Target, a putative pterin-4-alpha-carbinolamine dehydratase from Actinomycetes: MAVITSREFHEASGVTDWRATRAGAAAYFDTRDFNAGAAFVAEIAKLADAANHHPDVDLRYRGVTVRVVTHSAGGLTHKDVELARQISEAANRLGISADPSRLPPPTDPTHGGSPD

Starting design, an 81-residue minibinder: RPPRVLAYPIRQDGSGLFIVVVRSARPDQPDLSLRNRFADDDDPPALPASIRYRDGILEIRLPSGRRLRFRLTADAIERIR

Backbone model:
């Protein structure tokens, strides 16, 4: 199972909701209230079971954050791409919008400084 | 209000952990963090089959059929029957 780069992840179809880093990939879904988010988590559980590949999940009052990574490979693999795509498709079927701006910012707070 | 942290083995031999963290900044707004730790990617997970919050009661049903229930009050997150 081959590790892919962040660029390779983003080049895959169907993952525009997601942001890749070396630690994995994450998406934020604006579910608006807790019980709508809970229903989405139940759907994610079904997808993860079928894929035999499971994300970390934060269920918050207004939204759900999902993180995928292949721990055994030490990075992102095509299993992460496929699961991410399926989760985004499920969100779309449920009328749930993704919002990448709600993900935590990069850890480099000085990137907006002077040009090099 | 202190969080509630529960951990369950993913496999029969006790290896791998599924971790549930229940937090609330406000009594009517529970937060959950669901994590797999020390598990193979192919192991069956414990992501909840259902989660529901109503009238101060949070209920989480694990795939095993096990139910976790919590009452959220102004002062505490209390595990209940």
């Amino acid at each position: 199972m081959a590790v892919i780069t962040s660029r390779e992840f983003h080049e895959a179809s169907g993952v525009t909701d997601w942001r890749a880093t070396r630690a994995g990939a994450a998406a934020y879904f604006d579910t608006r209230d807790f019980n709508a988010g809970a229903a989405f988590v139940a759907e994610i559980a079904k997808l993860a079971d079928a894929a035999n590949h499971h994300p970390d999940v934060d269920l918050r009052y207004r939204g759900v954050t999902v993180r995928v990574v292949t721990h055994s490979a030490g990075g992102l693999t095509h299993k992460d791409v496929e699961l991410a795509r399926q989760i985004s498709e499920a969100a779309n079927r449920l009328g749930i919008s993704a919002d990448p701006s709600r993900l935590p910012p990069p850890t480099d707070p000085t990137h907006g400084g002077s040009p090099d | 209000r202190p969080p509630r942290v529960l951990a369950y083995p993913i496999r029969q031999d006790g290896s791998g952990l599924f971790i549930v963290v229940v937090r609330s900044a406000r009594p009517d707004q529970p937060d959950l963090s669901l994590r797999n730790r020390f598990a193979d990617d192919d192991d069956p997970p414990a992501l909840p089959a259902s989660i529901r919050y109503r009238d101060g009661i949070l209920e989480i049903r694990l795939p095993s059929g096990r139910r976790l229930r919590f009452r959220l009050t102004a002062d505490a997150i209390e595990r209940i029957r």

The site centers on the target strand from Asp56 to Arg60, which pairs with the binder's third strand. Beside it, a target helix offers Phe34, Ala38, Val41 and Ala45 for nonpolar packing. Below, residues belong to the binder unless marked as the target's. All structures and outcomes here are computed predictions, untested by experiment.

Q: What comes of aspartate in place of Asn36, threonine for Asp42, isoleucine for Pro45 and arginine for Tyr53?

A: The trial is predicted to diminish binding sharply, leaving no reliable pose. Asn36 hydrogen-bonds through its backbone to target Asp56, so an aspartate there may be repelled. Arginine also removes the aromatic ring resting against target Phe34.

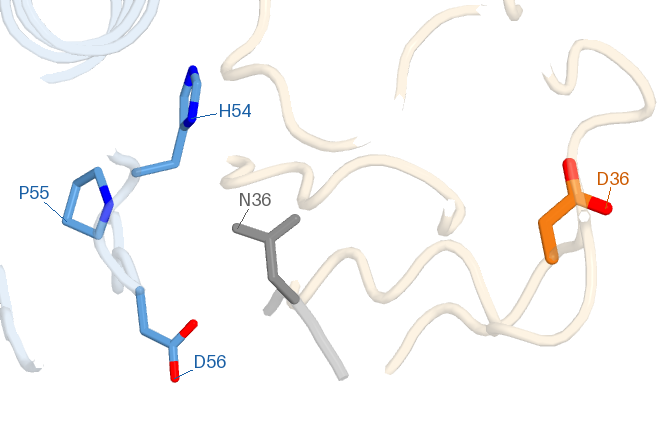
Aspartate (new, orange) in place of Asn36 (old, gray), overlaid on the parent pose by target His54, Pro55 and Asp56 (blue). These views use one predicted model apiece and draw its polar contacts as dashes; only those that persist from model to model count as bonds in the text.

Q: How about tyrosine in place of Leu34, methionine for Asp42, arginine for Pro44 and isoleucine for Leu47?

A: These are computed to be highly unfavorable, and the binder's placement becomes uncertain. Leu34 lies against target Val57, and Leu47 against target Ala45 and Pro55. A larger ring or different branching may fit these nonpolar spots poorly.

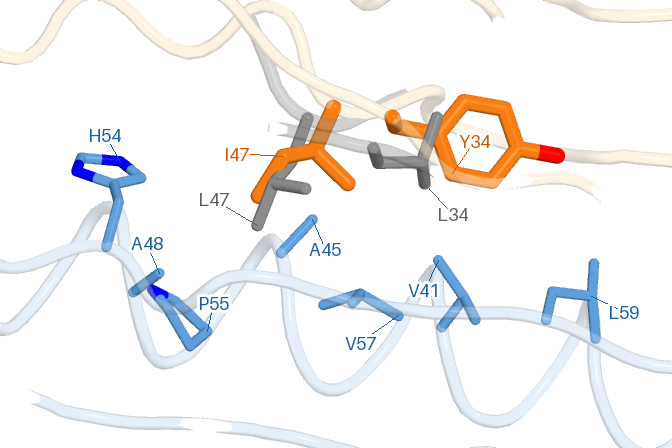
Isoleucine in place of Leu47 and tyrosine for Leu34, with target Ala45, Pro55 and Val57.

Q: What follows from isoleucine in place of Leu32, phenylalanine for Pro44, glycine for Leu47 and glutamine for Ile51?

A: Predicted binding diminishes greatly, with no dependable complex. Ile51, on the fourth strand, nestles among target Phe34, Ala38, Val41 and Leu59, probably a poor home for a polar amide. Glycine also deletes Leu47's packing side chain.

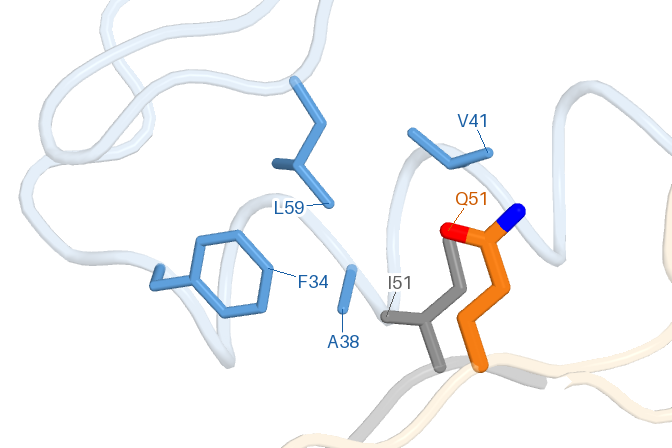
Glutamine in place of Ile51, overlaid on the parent pose among target Phe34, Ala38, Val41 and Leu59.

Q: And aspartate in place of Arg23, lysine for Pro30, tryptophan for Asp31 and leucine for Asp41?

A: This set is computed to be strongly unfavorable and yields no trustworthy pose. Pro30 touches target Phe34, where lysine's charge may be unwelcome, while tryptophan removes an acid beside the positive target Arg60.

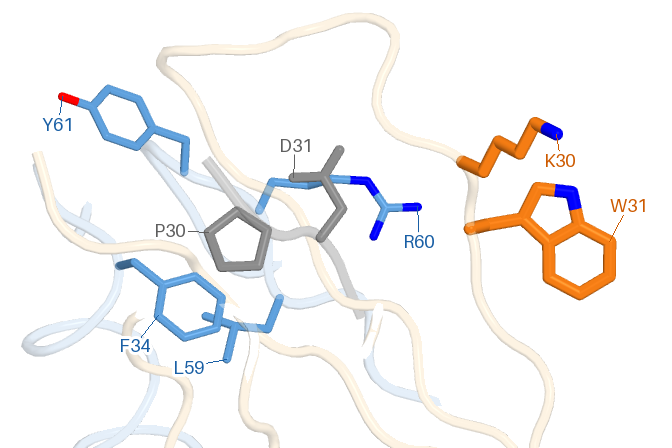
Tryptophan in place of Asp31 and lysine for Pro30, overlaid on the parent pose by target Phe34 and Arg60.

Q: What about phenylalanine in place of Arg23, valine for Pro30, isoleucine for Leu34 and aspartate for Ala74?

A: The changes are predicted to diminish binding greatly. Yet Val30 still meets target Phe34, Ile34 keeps its backbone bond and packing with target Val57, and the others make no lasting contact. The contacts leave this loss unexplained.

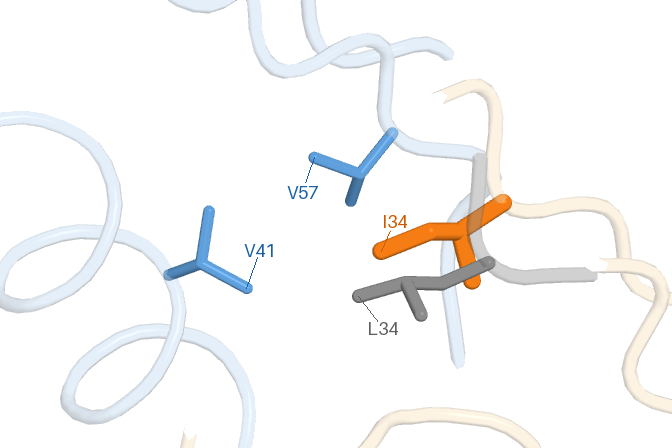
Isoleucine in place of Leu34, with target Val41 and Val57.

Q: What comes of valine in place of Gly16, glutamine for Val22 and valine for Pro30?

A: Together they are predicted to boost binding, and this becomes the parent sequence. Val30 takes over proline's contact with target Phe34, while positions 16 and 22, on the second strand, stay off the interface. Pro44 gains packing on target His54, and Leu32 loses target Phe34. Valine suits strands better than glycine or proline, so a steadier sheet is plausible, though no single change can be credited.

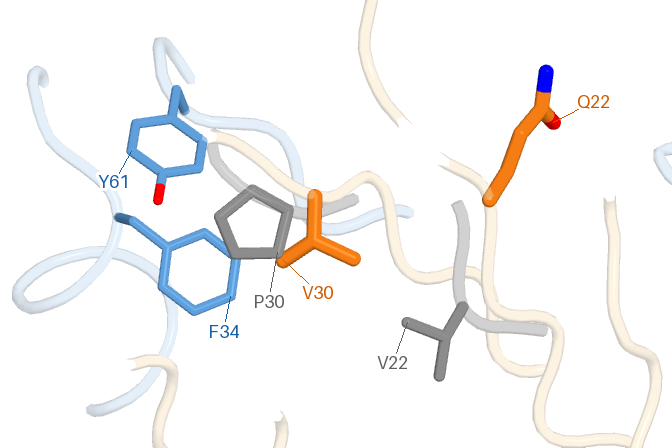
Valine in place of Pro30 and glutamine for Val22, with target Phe34 and Tyr61.

Q: How does the new parent sequence fare with glutamate in place of Asp28, lysine for Leu34, leucine for Pro44 and alanine for Pro48?

A: The result is computed to be very unfavorable, with the pose unresolved. Lysine brings charge to the nonpolar contact with target Val57, and replacing the prolines may loosen the loop that meets target His54.

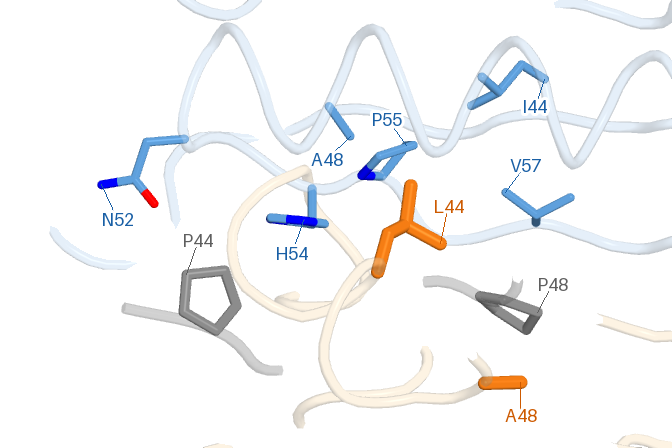
Leucine in place of Pro44 and alanine for Pro48, overlaid on the parent pose near target Asn52, His54 and Pro55.

Q: What happens with alanine in place of Leu34, histidine for Asn36 and tryptophan for Asp42?

A: Binding is predicted to diminish steeply, and no clear pose emerges. Alanine is probably too short to cover target Val57. Histidine may disturb Asn36's hydrogen bonds to target Pro55 and Asp56, and tryptophan cannot reproduce Asp42's salt bridge to target Lys79.

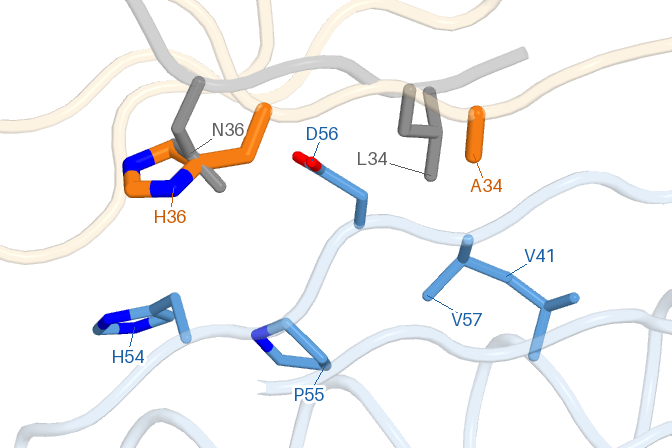
Alanine in place of Leu34 and histidine for Asn36, with target Pro55, Asp56 and Val57.

Q: And phenylalanine in place of Leu32, tryptophan for Ser33, glutamine for Arg35 and histidine for Asp42?

A: This trial is computed to be unfavorable. Ser33's hydrogen bonds to target Asp58 and Arg60 disappear, as do the salt bridges from Arg35 to target Asp58 and Asp42 to target Lys79. The binder shifts so that Leu34, instead of Leu32, pairs with target Leu59. The new aromatic packing apparently fails to compensate.

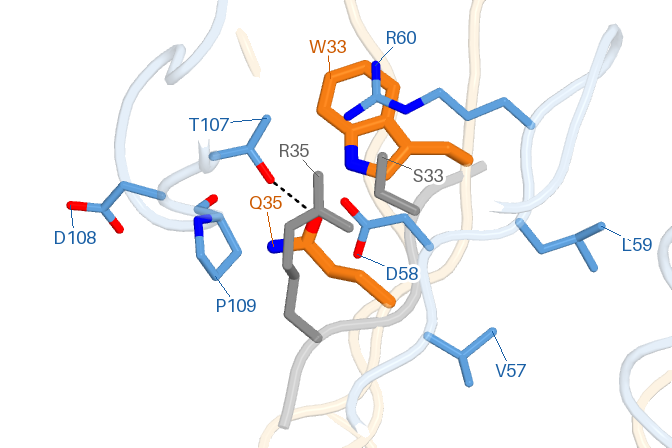
Glutamine in place of Arg35 and tryptophan for Ser33, with the parent overlaid on the new pose by target Asp58, Arg60 and Thr107.

Q: What about leucine in place of Asp31, lysine for both Leu32 and Arg35, and asparagine for Arg37?

A: They are predicted to diminish binding severely, with no reliable placement. Leucine cannot keep Asp31's salt bridge to target Arg60, and Lys32 puts charge where leucine meets target Leu59. Lys35 stays positive but may not match arginine's bonding to target Val57 and Asp58.

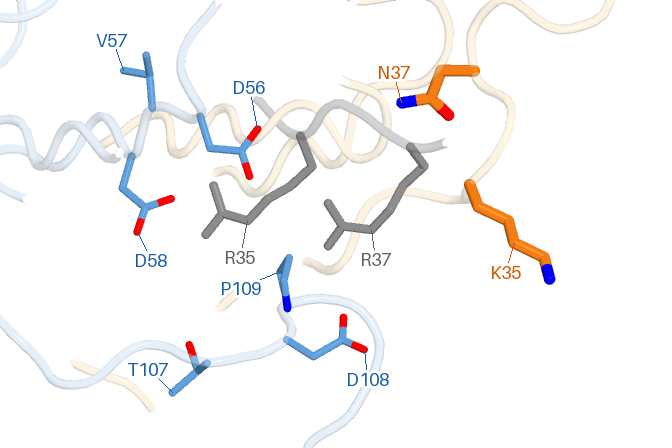
Lysine in place of Arg35 and asparagine for Arg37, overlaid on the parent pose by target Asp56, Val57 and Asp58.

Q: What follows from arginine in place of Pro3, proline for Ala25, and alanine for both Phe38 and Pro44?

A: These loop changes are computed to be favorable, and all enter the parent sequence. Arg3 reaches target Asp116, and Ala44 preserves the contact with target His54. Pro25 and Ala38 make no lasting contact, but nearby Arg26 now lies against target Tyr61 and Asp42 gains a hydrogen bond to target Asn52. The loops may be better positioned, though each change's share is unknown.

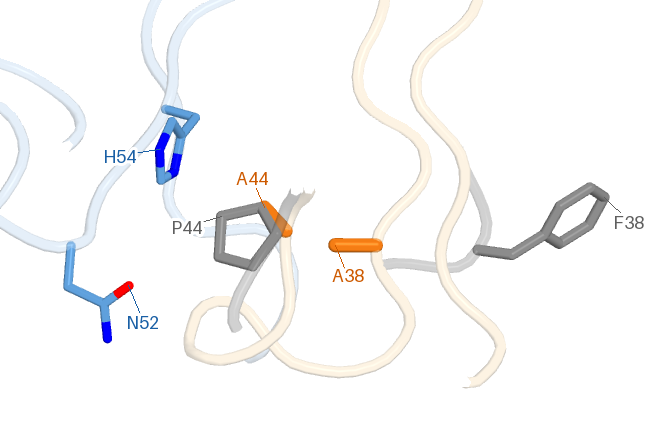
Alanine in place of Pro44 and Phe38, with target Asn52 and His54.

Q: How about aspartate in place of Arg26, valine for Leu32 and glutamate for Arg37?

A: Predicted binding is about unchanged, so the parent sequence stays. Val32 retains backbone bonds to target Leu59 and Arg60 without leucine's packing. Asp26 loses the hydrogen bond to target Tyr61, and Glu37 the salt bridge to target Asp56, suggesting that those interactions are dispensable.

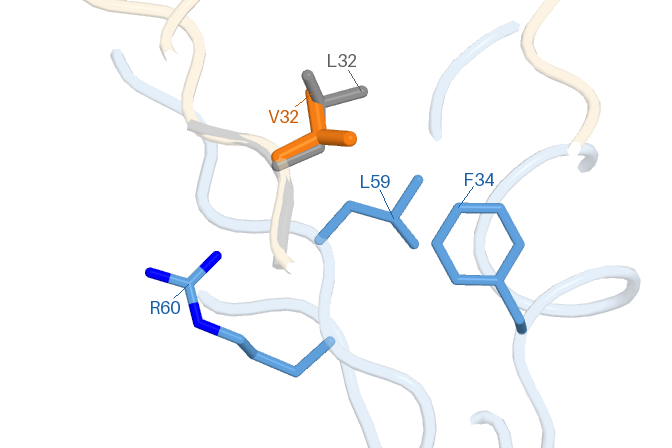
Valine in place of Leu32, with target Phe34, Leu59 and Arg60.

Q: What happens with alanine in place of Leu6, proline for Arg35, arginine for Pro45 and methionine for Ala49?

A: The combination is computed to be highly unfavorable, without a credible pose. Proline forfeits Arg35's salt bridge to target Asp58 and, lacking a backbone amide hydrogen, probably disrupts the pairing strand.

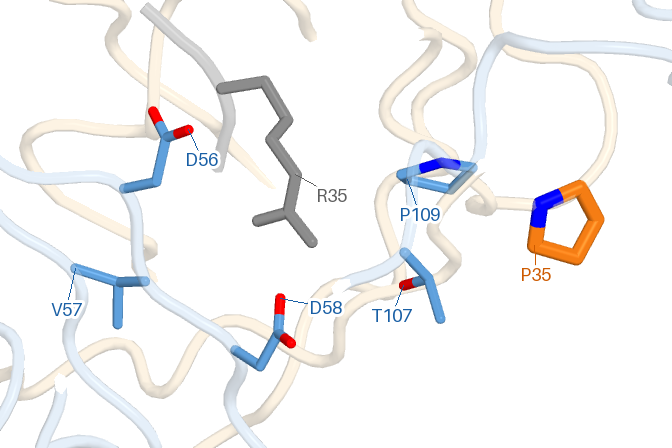
Proline in place of Arg35, overlaid on the parent pose by target Asp56, Val57 and Asp58.

Q: And asparagine in place of Gln22, proline for Val30 and methionine for Leu34?

A: This trial is predicted to diminish binding greatly. Pro30 still touches target Phe34, and Met34 keeps target Val57 while adding target Val41. Asp42 loses its hydrogen bond to target Asn52, but the contacts hardly explain so large a drop.

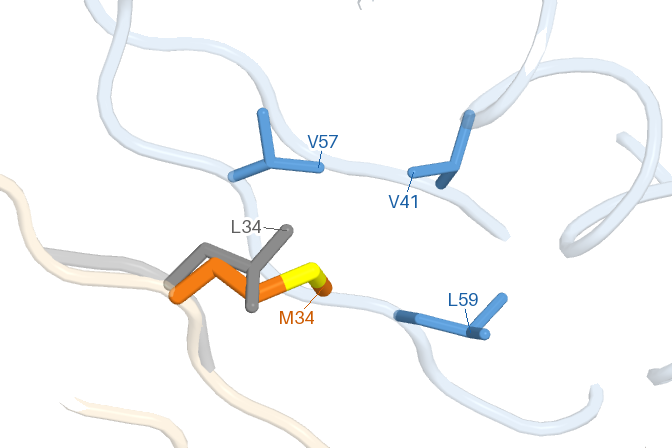
Methionine in place of Leu34, with target Val41, Val57 and Leu59.

Q: What comes of glycine in place of Ala7, leucine for Gln29 and alanine for Ser33?

A: The computed effect is strongly unfavorable. Leu29 still meets target Tyr61, but Ala33 lacks the hydroxyl that bonds to target Asp58 and Arg60. Target Arg60 also loses its salt bridge with Asp31 and its bond to Leu32's backbone, suggesting a linked polar network. Glycine may additionally weaken the first strand.

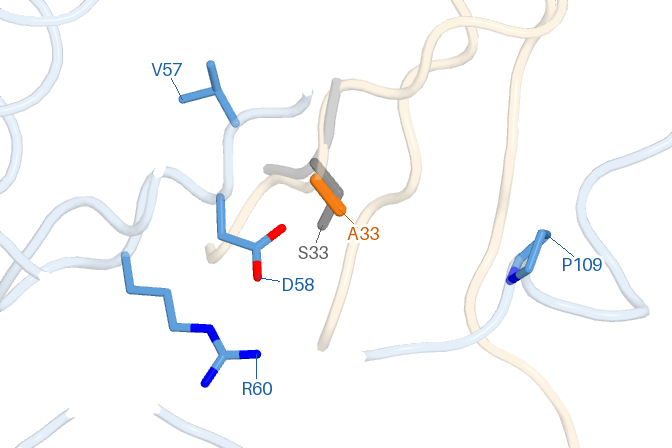
Alanine in place of Ser33, with target Val57, Asp58 and Arg60.

Q: What about glutamine in place of Arg26, valine for Leu34 and arginine for Asp41?

A: These are predicted to diminish binding sharply. Gln26 preserves the contacts with target Tyr61, so the other changes are likelier causes. The shorter Val34 keeps its backbone bond to target Val57 but loses the packing, and Arg41 gives up aspartate's hydrogen bond to target Ser72. Loop contacts with target Asn52 and His54 also go.

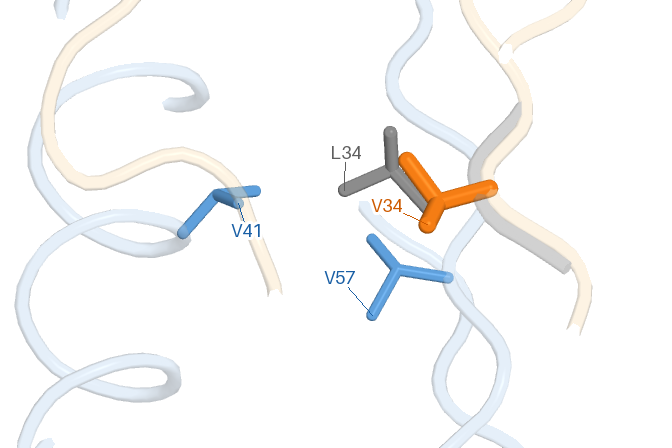
Valine in place of Leu34, with target Val41 and Val57.

Q: What follows from histidine in place of both Arg1 and Phe18, phenylalanine for Leu47 and tryptophan for Ala49?

A: The set is computed to be roughly neutral and is not kept. Phe47 maintains leucine's packing, and Trp49 spreads over target Ala45, Lys46 and Asp49. Meanwhile Ile51 loses target Phe34 and Leu59, so gains and losses may cancel. Neither histidine engages the target.

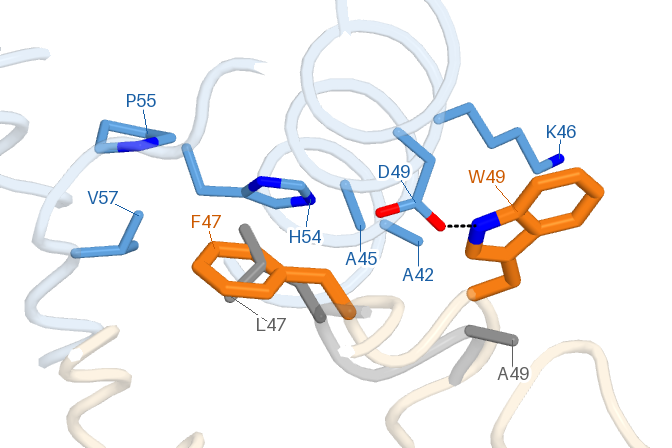
Phenylalanine in place of Leu47 and tryptophan for Ala49, with target Ala45, Lys46, Asp49 and Pro55.

The best design carries Arg3, Val16, Gln22, Pro25, Val30, Ala38 and Ala44, and is predicted to bind far better than the start, with a confidently modelled interface.

Its sequence: RPRRVLAYPIRQDGSVLFIVVQRSPRPDQVDLSLRNRAADDDDAPALPASIRYRDGILEIRLPSGRRLRFRLTADAIERIR

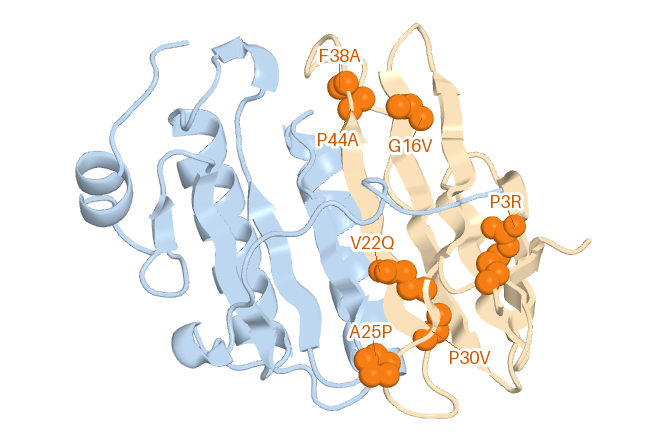
The final complex, with the target pale blue, the binder pale orange and side chains that differ from the start as orange spheres.

Because every trial combines changes, the preferences of individual positions are inferences. The predictions favor an intact third strand, with the backbones of residues 32 and 34 paired to target Leu59 and Val57. Leucine is preferred at 34: every set with tyrosine, isoleucine, lysine, alanine, methionine or valine there fares far worse. On the strand's polar face, they favor an acid at 31 for target Arg60, a small hydroxyl at 33 between target Asp58 and Arg60, and arginine at 35 for target Asp58.

Around the strand, the predictions favor nonpolar cover for the target helix from Val30, Leu47, Ile51, Tyr53 and Leu58, and aspartates at 41 and 42 toward target Ser72 and Asn52. Valine at 32, phenylalanine at 47 and reversed charges at 26 and 37 appear tolerable. What they disfavor is proline in the pairing strand, charged or polar side chains in the nonpolar contacts, and loss of the hydrogen bonds around target Asp58 and Arg60.